Side-chain changes in a minibinder against a peptidyl-prolyl cis-trans isomerase

An arginine stands beside a hydrophobic pocket on the target, a peptidyl-prolyl cis-trans isomerase, and an 89-residue minibinder lays a loop across both. All structures and binding outcomes described here come from computational prediction, and none has been measured.

Target sequence: MNRVTDSNATPSGGKLNATLHTNRGDIHLVLFPDHAPKTVANFTGLAEGTKEYTQPNAKGEKSGPFYDGSIFHRVIDGFMIQGGDPTGTGRGGPGYKFGDEFHPELQFNRPYLLAMANAGPGTNGSQFFITVAPTPHLNFKHTIFGEVADQESRNVVDAIARTATGPADKPLEDVVIERVTVERG

Starting binder sequence: MLTEQERELDRALRERGLTDEAEVRADPANRRRVLELLREFEPGVDLELEDDGDHAEFSADGEVIYAHTNVDLPGPEAIRRLYRALRRR

Predicted complex (target, then binder):
Amino acid sequence: MNRVTDSNATPSGGKLNATLHTNRGDIHLVLFPDHAPKTVANFTGLAEGTKEYTQPNAKGEKSGPFYDGSIFHRVIDGFMIQGGDPTGTGRGGPGYKFGDEFHPELQFNRPYLLAMANAGPGTNGSQFFITVAPTPHLNFKHTIFGEVADQESRNVVDAIARTATGPADKPLEDVVIERVTVERG
Amino acid sequence: MLTEQERELDRALRERGLTDEAEVRADPANRRRVLELLREFEPGVDLELEDDGDHAEFSADGEVIYAHTNVDLPGPEAIRRLYRALRRR
Repeated sequence: MNRVTDSNATPSGGKLNATLHTNRGDIHLVLFPDHAPKTVANFTGLAEGTKEYTQPNAKGEKSGPFYDGSIFHRVIDGFMIQGGDPTGTGRGGPGYKFGDEFHPELQFNRPYLLAMANAGPGTNGSQFFITVAPTPHLNFKHTIFGEVADQESRNVVDAIARTATGPADKPLEDVVIERVTVERG
Repeated sequence: MLTEQERELDRALRERGLTDEAEVRADPANRRRVLELLREFEPGVDLELEDDGDHAEFSADGEVIYAHTNVDLPGPEAIRRLYRALRRR
């Protein structure tokens, strides 16, 4: 029963990757499953449609890849880009909340970190953001669970952050996450 | 550099303990206090707050100009951005 006992194999800790395929270019991400295991499992499960959720996705469905067709609904040059809400309003989520996963070694002391948005302690749902500057005022308020993997992806993030916005920092032309892929080992 | 009015707004916020966006977001009373302060700074604008506890939106003359969006800007920067949006009208 070798496949049943593959639990003896080296855990896939350390590196797990994801790609946000957007209408402005691909954003390659390195995820931190050792530091934020529940958060990474939530993100990848929502992304692949393997995590159950009770609120409609951007297609109006309650199953399947949760982030497909969602937008970066709030972008602020010099700060961050924020998405992961299928309603595009900042009010939405998957229908559940879960706890924070802070780590003393992970702080907002460099740009291009991937972290969870929230409405206070223990209110993580589906919304996330990617920073474009150090944001130390967010330390120990938002779970950091990854980072942007390469310079080409950082350039895409910067371009999104600089897109023209209207009220509430919402892009005038939608920045769409068309799909999310997860790359394991 | 902050404008003179922005410095005065910052001082007014500090005096009232309203300099942390997360604290303002956490307590509806603080959100109303921000609303009232901004009405004093721009009395000719119909500034309103729609607040359901987890999400709050400020509207000027019927247009949403700011929302508490679950990732906070530092110190009073969020309120300064709201004030700038209010003034551009």

In the first variant, Thr69Leu/Arg81Asn, the binder's original threonine hydrogen-bonds to target Arg74, and its arginine rests on target Ile76 and pairs with Asp169. Predicted affinity decreases, and the starting design is retained. The variant cannot be placed reliably on the target, so losing either polar interaction is only a possible cause.

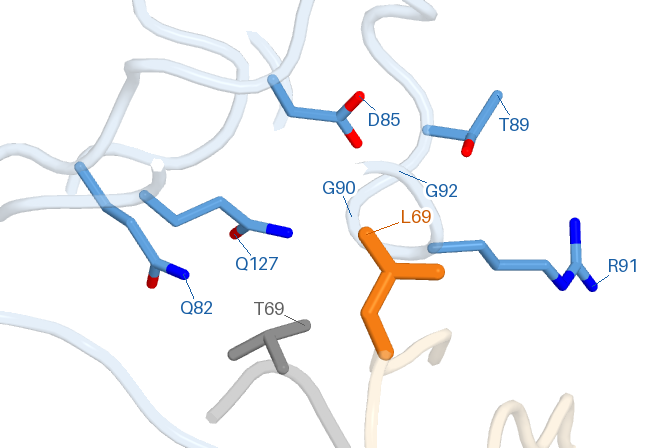
Thr69Leu overlaid on the earlier pose near target Gln82, Thr89 and Gly90, with the old side chain gray, the new one orange and target residues blue. Each close-up shows one of several predicted models, with close polar atoms joined by dashes; the text goes by what most predictions agree on, which may be fewer bonds.

Ala67Gln changes a binder strand residue that only grazes target Ala168. The variant ranks higher and becomes the best design so far. Gln67 lies against Ala168 and hydrogen-bonds to the backbone of target Thr89, suggesting that the longer amide spans a gap that alanine cannot.

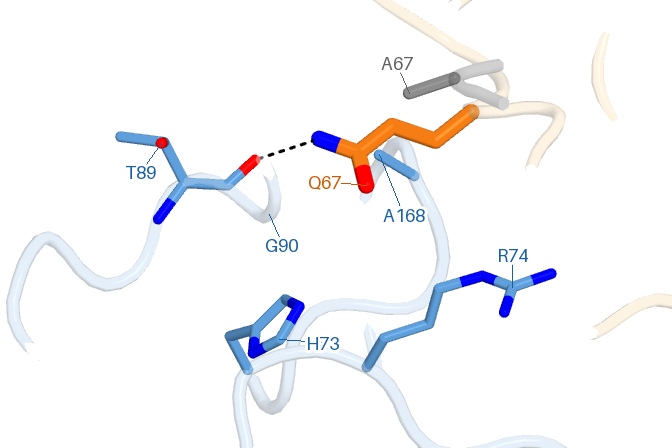
Ala67Gln with target Arg74, Thr89 and Ala168.

Thr69Gln/Leu73Trp alters binder loop residues that contact target Arg74 and Phe79, respectively. Predicted affinity decreases sharply, and neither change is kept. Trp73 touches target Ile76 and Phe79, while Gln69 makes only glancing contacts. The lost hydrogen bond to Arg74 may be responsible, although this pair cannot separate the two effects.

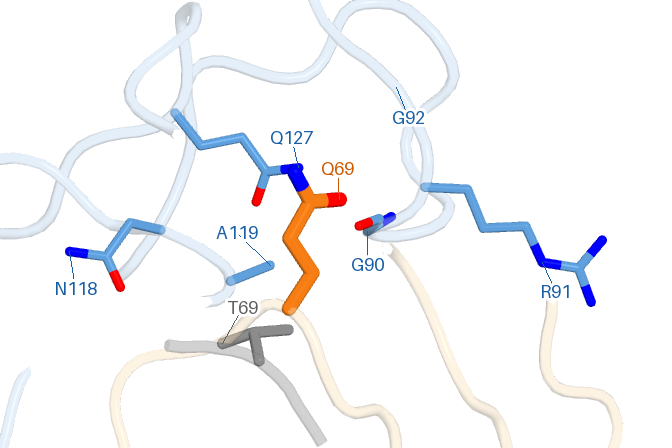
Thr69Gln near target Gly90, Asn118 and Gln127, with the old binder overlaid on the new pose.

Val71Asn/Asp72His changes the middle of the loop. Binder Val71 sits in the pocket among target Phe79, Met80, Ala117 and Phe129, and Asp72 forms a salt bridge with target Arg74. The variant ranks far lower and is dropped. No dependable pose emerges, but burying an amide and removing a charge pair could both be costly.

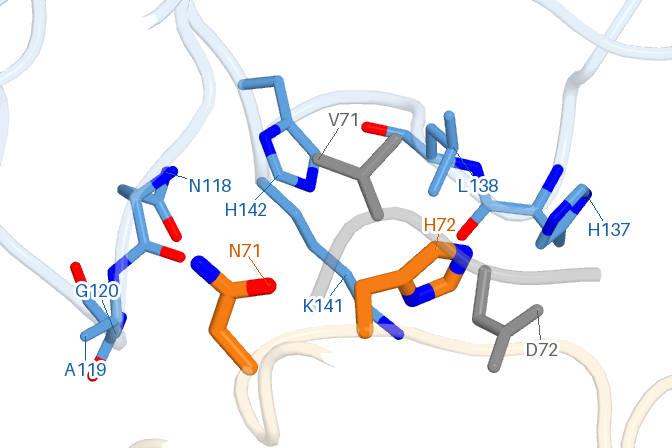
Val71Asn/Asp72His overlaid on the earlier pose near target Asn118, His137 and His142.

With Asp72Leu/Leu73Glu, the binder exchanges the aspartate paired with target Arg74 and the leucine lying on target Phe79. This is expected to reduce affinity and is not adopted. Leu72 keeps the backbone hydrogen bond to target His137 but cannot form the salt bridge, and Glu73 brings a charge against nonpolar target Ile76 and Phe79. Either mismatch could contribute.

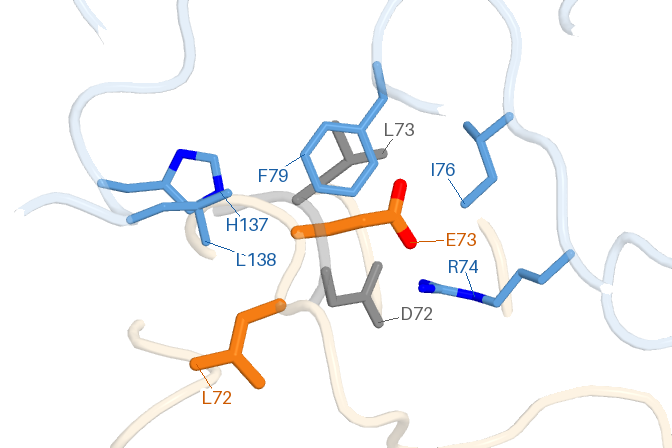
Asp72Leu/Leu73Glu with target Arg74, Ile76, Phe79 and His137.

His55Asn/Tyr66Leu replaces a binder loop histidine that leans on target Arg91 and a strand tyrosine that brushes target Ala168 and Asp169. The variant ranks lower and is set aside. Asn55 scarcely reaches Arg91, and Leu66 has no lasting target contact, so the smaller side chains may leave too little surface in contact.

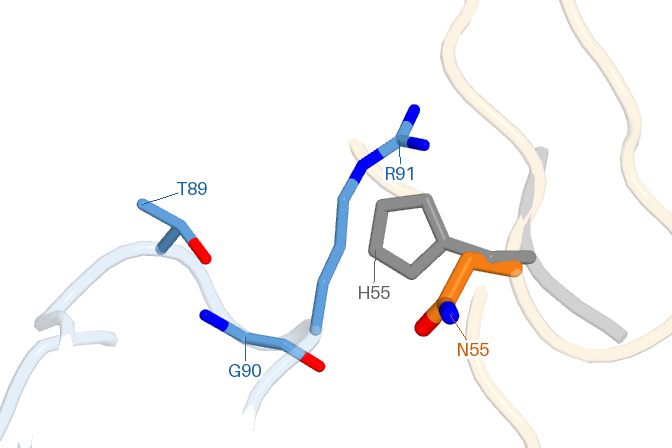
His55Asn with target Thr89, Gly90 and Arg91.

Ile65Met/Val71Ser changes a binder strand residue whose backbone hydrogen-bonds to that of target Ala168, along with the valine in the pocket. Predicted affinity decreases greatly, and the pair is discarded. The pose is uncertain. A small polar serine would plausibly fill the pocket poorly, though the methionine may share the blame.

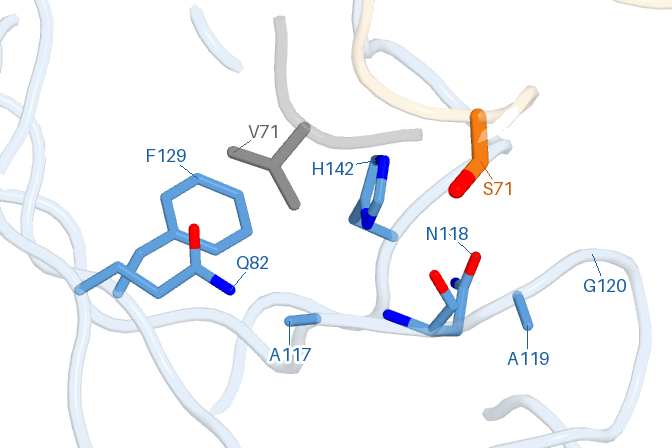
Val71Ser overlaid on the earlier pose near target Gln82, Ala117 and Phe129.

His68Leu/Pro76Gln involves a loop position and a helix position on the binder, neither in regular contact with the target. Predicted affinity increases, and both changes join Gln67 in the best design so far. The new residues also make no sustained contact, so the interface does not explain the gain. An effect on the binder's own conformation is possible.

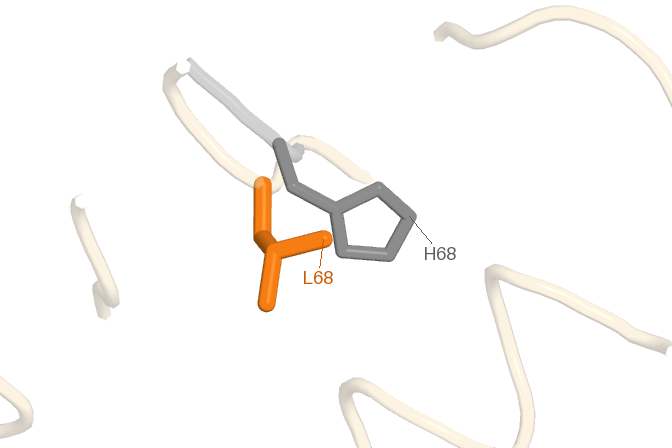
His68Leu, with no target residue near enough to draw.

On this new background, Thr69Gln/Leu73Trp again replaces the binder threonine bonded to target Arg74 and the leucine against target Phe79. It ranks lower and is not retained. Trp73 spreads over target Ile76, Gly78 and Phe79. Gln69 touches Arg74 without hydrogen-bonding to it, a loss that may outweigh the added packing.

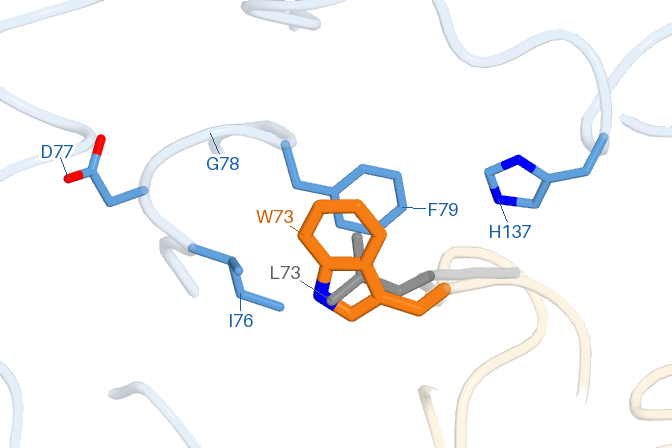
Leu73Trp with target Ile76, Gly78 and Phe79.

Thr69Gln alone changes just the binder threonine that hydrogen-bonds to target Arg74. Predicted affinity decreases steeply, so threonine stays. Glutamine lies against Arg74 without that bond, and the salt bridge from binder Asp72 to Arg74 also disappears. The short hydroxyl side chain probably suits this spot better than a long amide. The milder decline in the preceding variant suggests that Trp73 partly compensates there.

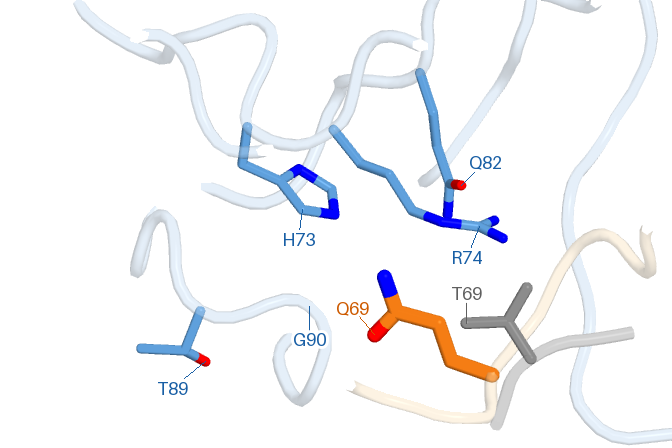
Thr69Gln with target His73, Arg74 and Gln82.

Arg32Gln/Thr69Gln combines the same change beside target Arg74 with one at a binder helix position that has no consistent target contact. The variant ranks much lower and is rejected. Gln32 stays out of the interface, and the hydrogen bond and salt bridge to Arg74 are again missing, so Gln69 seems sufficient to account for the result.

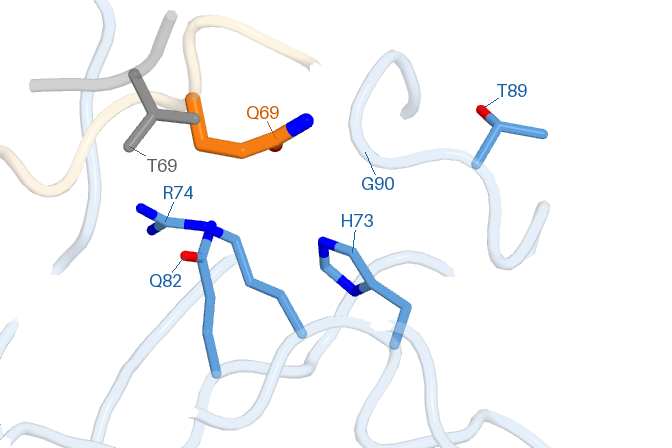
Thr69Gln with target Arg74, Thr89 and Gly90.

In Glu63Ser/Val71Trp, the binder's original strand glutamate rests against target Pro167, and its valine occupies the pocket. The pair is expected to reduce affinity substantially and is not carried forward. No reliable binding arrangement is found. Tryptophan may be too bulky for the pocket despite being hydrophobic, but its effect is not separated from that of Ser63.

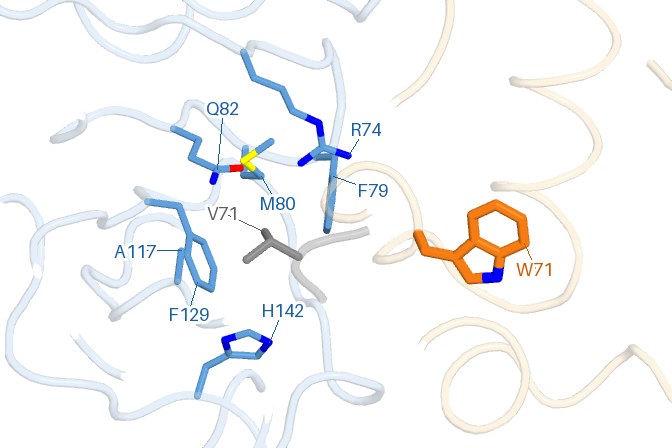
Val71Trp overlaid on the earlier pose near target Phe79, Met80, Ala117 and Phe129.

Tyr66Phe/Leu73Trp removes the hydroxyl from a binder ring that skims target Ala168 and enlarges the residue lying on target Phe79. The variant ranks higher and becomes the best design so far. Phe66 still only skims Ala168, whereas Trp73 meets target His137 as well as Phe79. The broad indole plausibly covers the pocket's rim better, in keeping with its apparent compensation for Gln69, although Phe66 may also contribute.

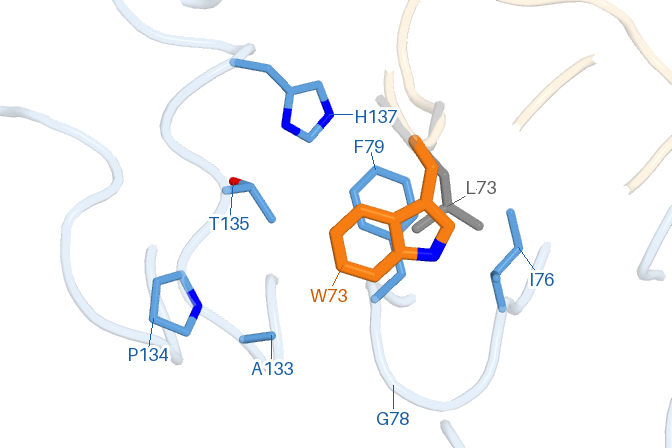
Leu73Trp with target Gly78, Phe79 and His137.

Glu21Thr replaces a binder helix residue that has no persistent target contact. The change is expected to enhance affinity and is kept. Thr21 also stays off the target. Elsewhere, binder Trp73 gains contact with target Gly78 and binder Thr69 loses packing against target Arg74, but these shifts offer no clear explanation.

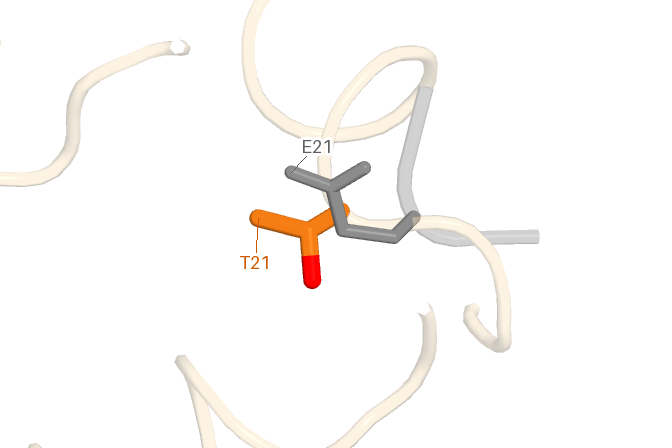
Glu21Thr, with no target residue within drawing range.

Val64Met/Arg81Ser changes a binder strand valine that lightly touches target Pro167 and Ala168, and the helix arginine that contacts target Ile76 and Asp169. Predicted affinity decreases markedly, and neither change is adopted. Met64 settles against Ala168, but Ser81 loses the arginine's packing and salt bridge. Those losses probably outweigh any relief of repulsion from nearby target Arg74, though the methionine's role is unresolved.

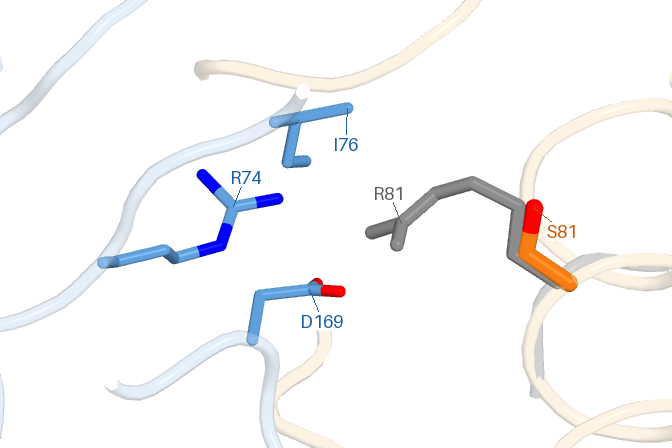
Arg81Ser with target Arg74, Ile76 and Asp169.

The best design overall carries Glu21Thr/Tyr66Phe/Ala67Gln/His68Leu/Leu73Trp/Pro76Gln. It ranks far higher than the starting design, and its interface is predicted with confidence.

Final binder sequence: MLTEQERELDRALRERGLTDTAEVRADPANRRRVLELLREFEPGVDLELEDDGDHAEFSADGEVIFQLTNVDWPGQEAIRRLYRALRRR

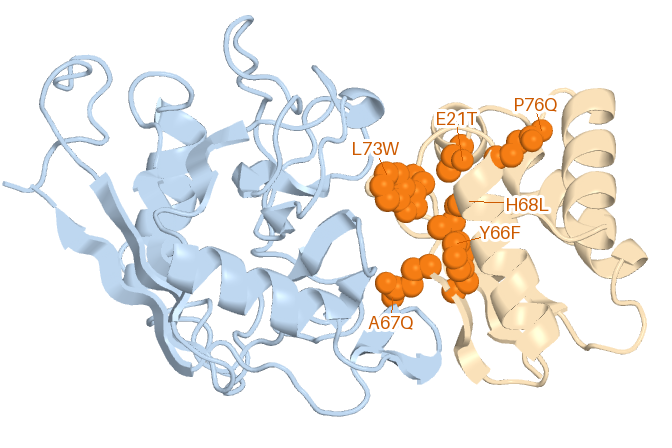
The final complex, with the target pale blue, the binder pale orange and side chains that differ from the start as orange spheres.

The predictions favor a binder loop that places a compact hydrophobic residue, Val71, in the target pocket and a broad aromatic one, Trp73, over target Gly78 and Phe79. Beside target Arg74 they favor a short hydroxyl side chain at binder position 69 and a carboxylate at 72. Outside the loop, they prefer binder Gln67 reaching the backbone of target Thr89 and binder Arg81 pairing with target Asp169. The modelled interface also includes contacts never varied here: binder Asn70 with target Asn118, and acidic binder residues 50, 52, 54 and 57 with target Arg91 or Lys97. The clearest change to avoid is glutamine at binder position 69. On the evidence of paired changes only, the predictions also disfavor polar or very bulky residues at 71, loss of the acid at 72, an acid at 73, smaller side chains in place of the rings at 55 and 66, and short neutral residues at 81.